Nanobody edits against a CsbD-like protein

A tyrosine at the end of a helix is the landmark of this site, with a short loop just beyond it and then a second helix bearing acidic and amide side chains. The target is a CsbD-like domain-containing protein from Pseudomonadota, possibly a single domain of it. All structures and binding outcomes here come from computation, not experiment.

Target sequence: MNWNQIEGNWKKFTGKVREKWGDITDDDLDRIAGKRDMLVGHIQEKYGIAQEEAENQVKDWEKSSKIEDWMKSNP

Starting nanobody: QVQLQESGGGLVQTGGSLRLSCKASGRTSSIYVTAWSRQAPGKQREFVASIILRYGSTYYSGSVKGRFTVSRDNAKETVYLQMNDLKPEDSAVYYCAAADRPVNVRKLDKYKYWGRGTQVTVSS

Predicted structure:
């Protein structure tokens, strides 16, 4: 999966991000602006976890059926 | 719903070791993170250690890092706290706690489910 698809459609994904990581604010989502490394960094900060853990969570999230189905519906 | 039960507390001499267990029951597949906390008389409850169950990543307070190890046994639905080189200041009631969604793993007010606690007393 190419993260560029998520970045290019970021506004369509912010609701799903907040569903998974409820402590990420709308202001955070604006700063993230679809950049994967920025999302990882905000998760690390908000959830008090190491980068590897945040990376694993983002990896699992981007491969979840919810995200895959959403991508098919919004090419 | 999740139920948590601690065991393994007791009296131990300074420099000694104890292993606490936190047995989970109910909807245990929903648990994201399990933490250990402790509270001594007259003190606020403090974070000790946590483990994110999916990946096994662990986090420790500075006061216990290097002496305590948190671990899990998935088959037994149990999280352990191995406490080594115990000191009198480690004396407290130890509680396990769990959250069923991603939360800041060090912030105890984010944990939804709590055990009833087990007493650890470290004598001089």
């Amino acid at each position: 999966m190419n993260w560029n698809q998520i970045e290019g459609n970021w506004k369509k994904f912010t609701g799903k991000v907040r569903e998974k990581w409820g402590d990420i604010t709308d202001d955070d989502l604006d700063r993230i602006a679809g950049k994967r490394d920025m999302l990882v960094g905000h998760i690390q900060e908000k959830y008090g976890i190491a980068q590897e853990e945040a990376e694993n969570q983002v990896k699992d999230w981007e491969k979840s059926s919810k995200i895959e189905d959403w991508m098919k519906s919004n090419p | 719903q999740v139920q948590l039960q601690e065991s393994g507390g007791g009296l131990v001499q300074t420099g000694g070791s104890l292993r606490l267990s936190c047995k989970a029951s109910g909807r245990t597949s929903s648990i994201y993170v399990t933490a250990w906390s402790r509270q001594a008389p007259g003190k606020q409850r403090e974070f000790v250690a946590s483990i994110i169950l999916r990946y096994g990543s662990t986090y420790y307070s500075g006061s216990v890092k290097g002496r305590f190890t948190v671990s899990r046994d998935n088959a037994k639905e149990t999280v352990y706290l191995q406490m080594n080189d115990l000191k009198p200041e480690d004396s407290a009631v130890y509680y396990c706690a769990a959250a069923d969604r991603p939360v800041n793993v060090r912030k105890l007010d984010k944990y939804k489910y709590w055990g009833r606690g087990t007493q650890v007393t470290v004598s001089s």

Numbering runs sequentially along each chain, without an antibody scheme. In the starting model, the binder's CDR3 gathered around that tyrosine, Y47, using P102, N104 and V105. CDR2 laid I52, R54, Y55 and S57 along the target helix carrying E53, N56 and D60, while its Y59 reached the loop at I49 and A50. From CDR1, Y32 hydrogen-bonded to target Q57.

The first variant carried P102N in CDR3, and predicted binding was weaker than for the start. The proline had rested against target Y47, and with asparagine there the binder could not be placed reliably. A small polar amide is probably a poor substitute for a nonpolar ring beside an aromatic side chain.

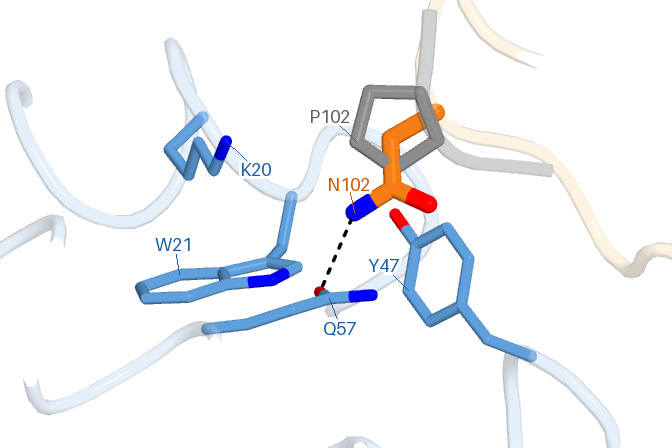
P102N near target K20, W21, Y47 and Q57, with the old side chain gray, the new one orange and target residues blue. Each close-up shows one of several predicted models, with close polar atoms joined by dashes; the description keeps to bonds found in a majority of the models.

Y55Q, in CDR2, ranked worse than the start. The tyrosine had lain against target E53 and N56, hydrogen-bonding to D60 and the N56 backbone. Glutamine gave no trustworthy pose. It can form hydrogen bonds too, so the missing ingredient may have been a flat, rigid ring.

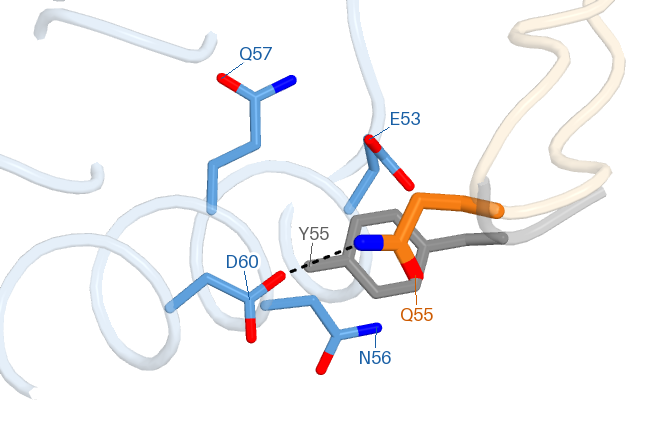
Y55Q beside target E53, N56, Q57 and D60.

With Y59R, computed binding went down sharply. The binder's tyrosine had covered target I49 and hydrogen-bonded to the backbone of A50. No dependable complex emerged with arginine, whose flexible, charged chain plausibly suits this small nonpolar patch poorly.

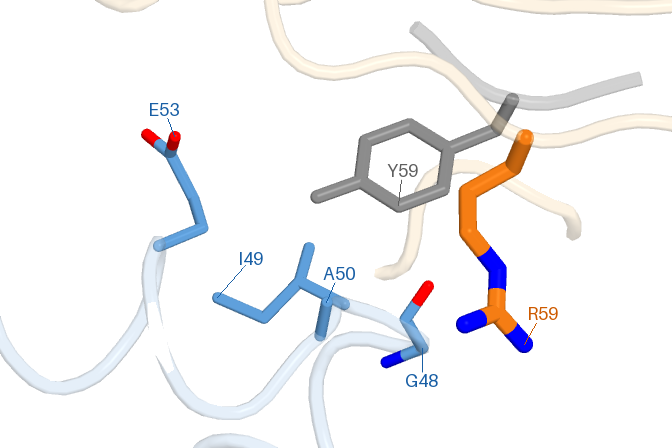
Y59R with target G48, I49, A50 and E53.

Next came I52K, and predicted affinity was far lower. The isoleucine had leaned on target E53, so a lysine might have been expected to form a salt bridge, but the binder's placement became uncertain. The position may need a compact hydrophobic group against the glutamate's carbon chain. The start remained the best design so far.

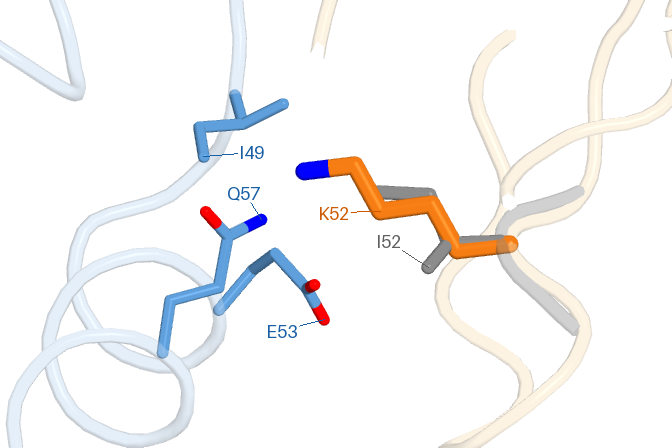
I52K laid onto the earlier design's pose, with target I49, E53 and Q57.

P102M made predicted binding stronger and was carried forward. Where proline had touched target Y47, methionine reached I49 as well, suggesting that a longer nonpolar chain fills this spot more fully. Elsewhere, binder R101 gained a salt bridge to target D23, and binder Y55 settled against Q57 and D60, while binder Y32 lost its hydrogen bond to Q57.

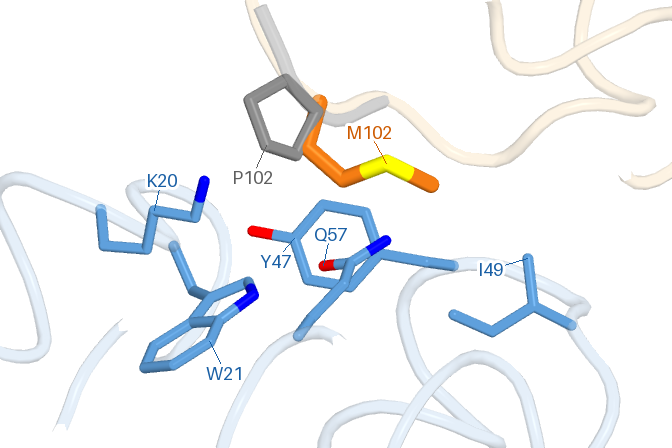
P102M among target K20, W21, Y47, I49 and Q57.

On that background, R54K left computed binding essentially unchanged and was not kept. Lysine made the same salt bridge to target D60 as arginine, so either positive group seemed to serve. Binder N104 also picked up a contact with target K46, to no evident benefit.

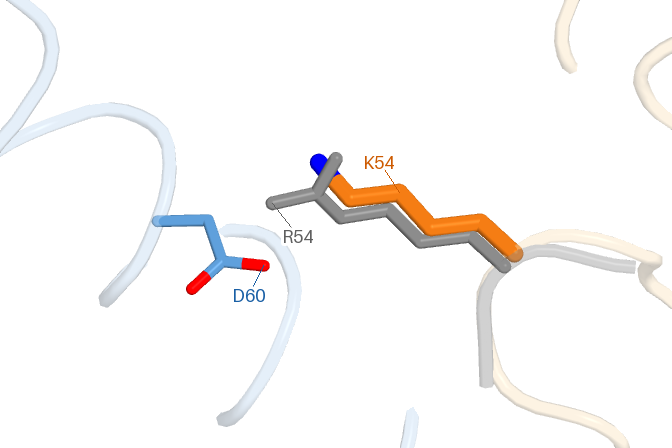
R54K and target D60.

The CDR3 edit D109E ranked about level with the best design so far and was set aside. Neither acid made lasting contact with the target, so the extra methylene presumably had nothing to act on.

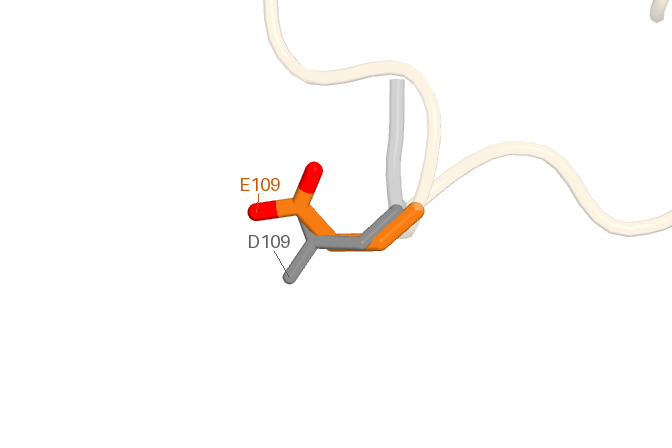
D109E, with no target residue near enough to draw.

Y32F raised predicted affinity by a large margin and joined P102M in the best design so far. The tyrosine had by then been hydrogen-bonding to target K20. Phenylalanine instead lay against K20 and Q57, while binder S57 gained packing against E53 and binder Y55 drew away from Q57. A hydroxyl at an interface must repay the cost of shedding water, and this one perhaps did not, despite having a partner.

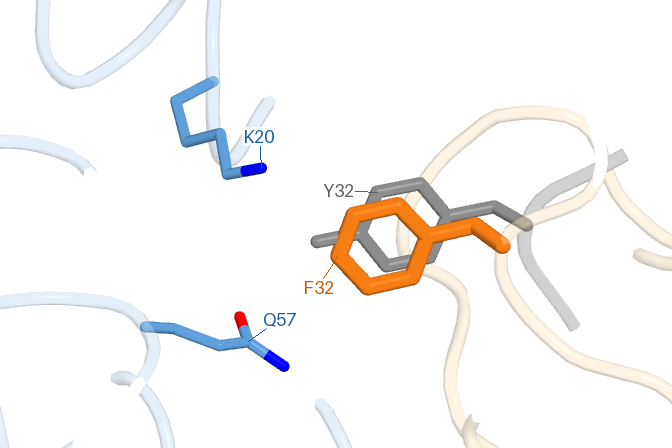
Y32F next to target K20 and Q57.

The pair M102T/N104W ranked far worse. In the best design so far, methionine nestled among target W21, Y47, I49 and Q57, and asparagine touched Y47 while hydrogen-bonding to the K46 backbone. The variant had no reliable pose. Threonine may have been too short or tryptophan too bulky, but their effects cannot be separated.

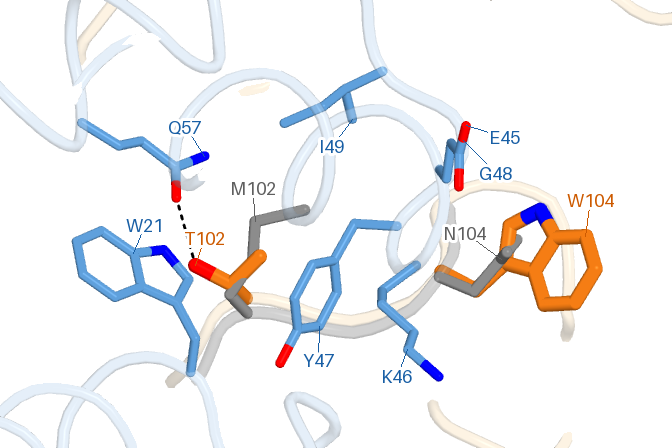
M102T/N104W with target residues including W21, K46, Y47, I49 and Q57.

Computed binding went up with R54K/Y55H, and both edits were retained. Lysine preserved the salt bridge to target D60. Histidine kept the tyrosine's hydrogen bond to D60, added one to E53, and fitted against E53, N56 and Q57, although binder F32 lost touch with Q57. Since R54K alone had been neutral on an earlier background, histidine is the likelier source of the gain, perhaps because its ring nitrogens can engage both acids.

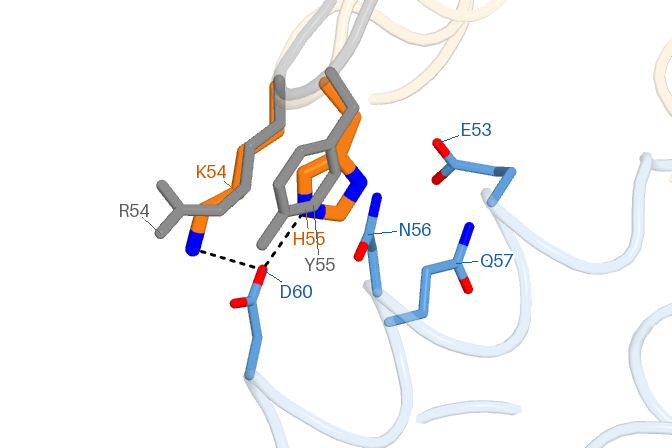
R54K/Y55H along target E53, N56, Q57 and D60.

L53M made no real difference to predicted affinity, and leucine stayed. Although its CDR2 neighbours engaged the helix, binder position 53 had no persistent target contact with either side chain.

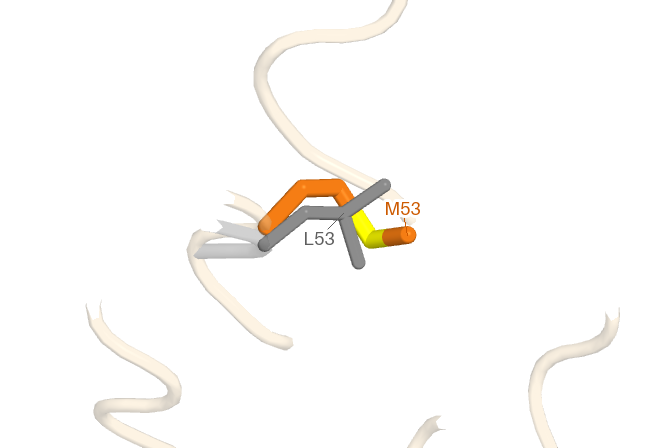
L53M, with no target residue within drawing range.

For K54D/H55Y, predicted binding was much weaker. Aspartate lost the salt bridge to target D60 and found no other partner. Tyrosine still lay along the helix and bonded to D60, but lacked histidine's hydrogen bond to E53. Binder S57 also lost its packing against E53, while M102 regained target I49. Placing an acid near D60 was probably costly, though the return to tyrosine may share the blame.

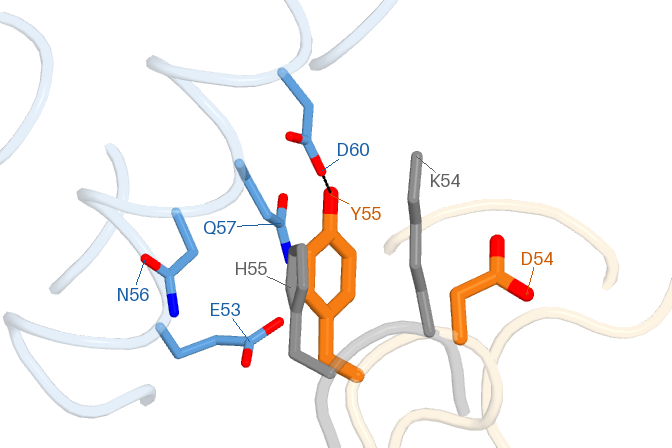
K54D/H55Y facing target E53, N56, Q57 and D60.

F32Y/Y59N lowered predicted affinity. The restored tyrosine at 32 hydrogen-bonded to target K20 and contacted K20 and Q57. Asparagine at 59 bonded to the backbone of target G48, giving up the ring's contacts with I49 and A50, and binder S57 lost its hydrogen bond to E53. Either edit could have contributed, since one reversed an earlier gain and the other uncovered the loop.

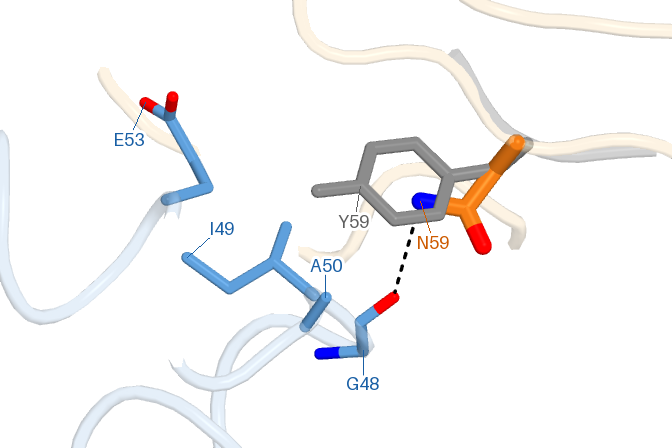
Y59N by target G48, I49, A50 and E53.

With N104G, computed binding held about steady, and the edit was not adopted. Glycine only grazed target K46 and Y47, without the asparagine's hydrogen bond to the K46 backbone. New contacts may have compensated: binder R106 bonded to the backbone of target G48, F32 met Q57, and M102 met I49.

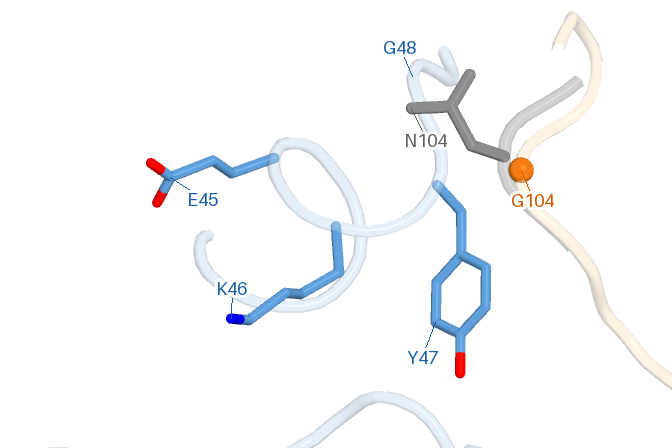
N104G near target E45, K46, Y47 and G48.

The combination V103I/N104G ranked about the same as the best design so far, which stayed in place. Isoleucine, like valine, merely brushed target Y47, and the other contacts shifted as they had with glycine alone. The added carbon at 103 apparently found little to do.

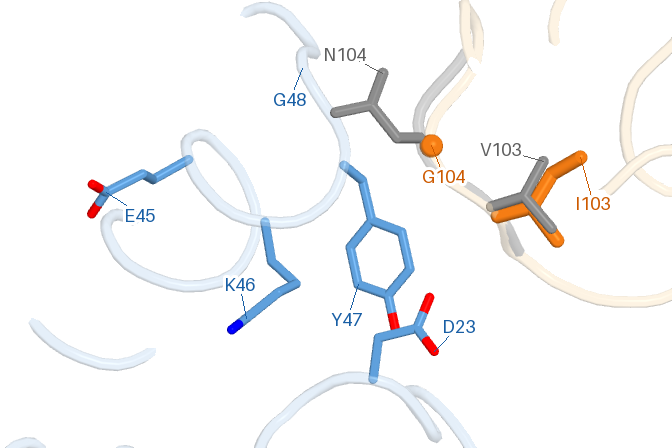
V103I/N104G with target D23, E45, K46, Y47 and G48.

V105L gave weaker predicted binding. Both residues made a main-chain hydrogen bond to the backbone of target Y47 and sat against I49, and binder F32 even regained Q57. The contacts do not explain the loss, though valine's beta branching might suit the local backbone better.

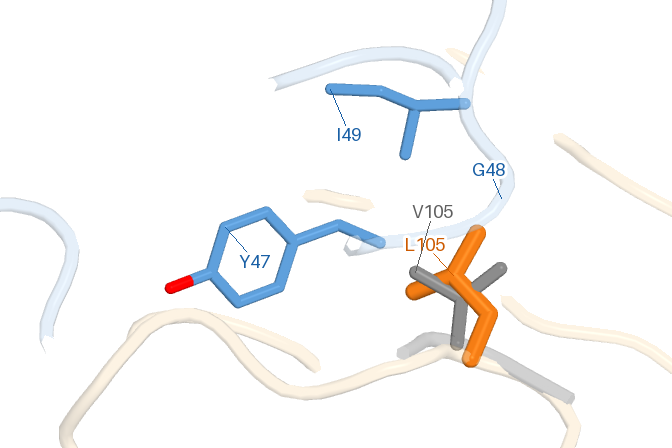
V105L beside target Y47, G48 and I49.

After F32D, predicted affinity was about where it had been, and phenylalanine was kept. By this stage the ring only skimmed target K20, and aspartate made no stable contact, even with that lysine. This suggests that the earlier gain from Y32F owed more to removing tyrosine than to phenylalanine's own packing, although CDR2 had changed in between.

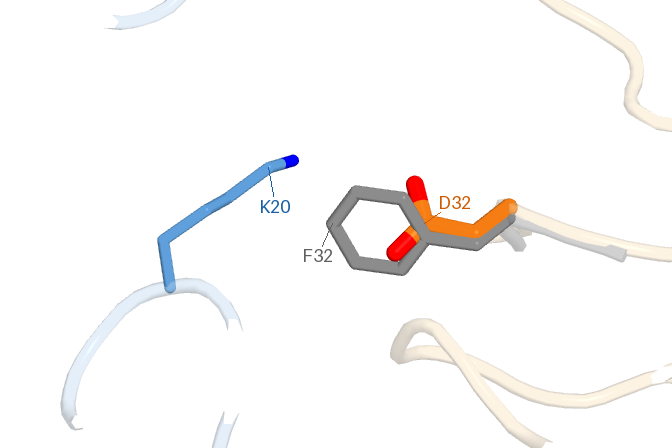
F32D and target K20.

Y59T sent computed binding down. Threonine made only glancing contact with target G48, losing the tyrosine's hold on I49 and A50, and the hydrogen bond from binder S57 to E53 disappeared. That bond had also gone in the variant containing Y59N, so the tyrosine may help position the neighbouring part of CDR2.

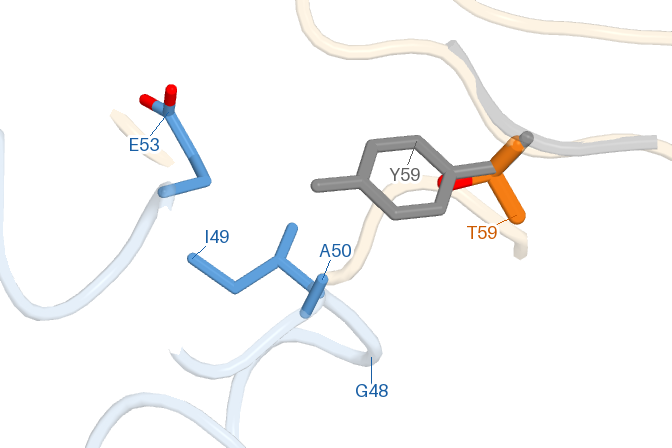
Y59T with target G48, I49, A50 and E53.

The best design overall was Y32F/R54K/Y55H/P102M, which ranked far better than the start and had a confidently modelled interface.

Final sequence: QVQLQESGGGLVQTGGSLRLSCKASGRTSSIFVTAWSRQAPGKQREFVASIILKHGSTYYSGSVKGRFTVSRDNAKETVYLQMNDLKPEDSAVYYCAAADRMVNVRKLDKYKYWGRGTQVTVSS

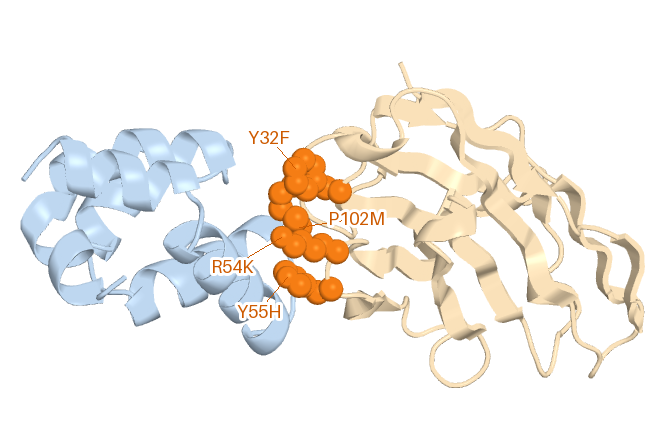
The whole final complex, with the target pale blue, the binder pale orange and the side chains that differ from the start as orange spheres.

Along the target's acidic helix, the predictions favor a binder with a positive charge at 54 for D60, either lysine or arginine, and a histidine at 55 that can hydrogen-bond to both E53 and D60. Binder I52 and S57 complete the setting around E53. At the target's I49 and A50 loop they favor tyrosine at 59, which offers both nonpolar surface and a hydrogen bond to the backbone. Around target Y47 they favor a long hydrophobic side chain, methionine, at 102 and valine at 105, with binder R101 pairing with target D23.

The predictions argue against tyrosine at binder position 32, lysine at 52, glutamine at 55, leucine at 105, small polar residues at 102 and loss of the ring at 59. An acid at 54 and tryptophan at 104 are suspect, though each was seen only alongside another edit. Conservative edits at 53, 103 and 109, and glycine at 104, left predicted binding much as it was.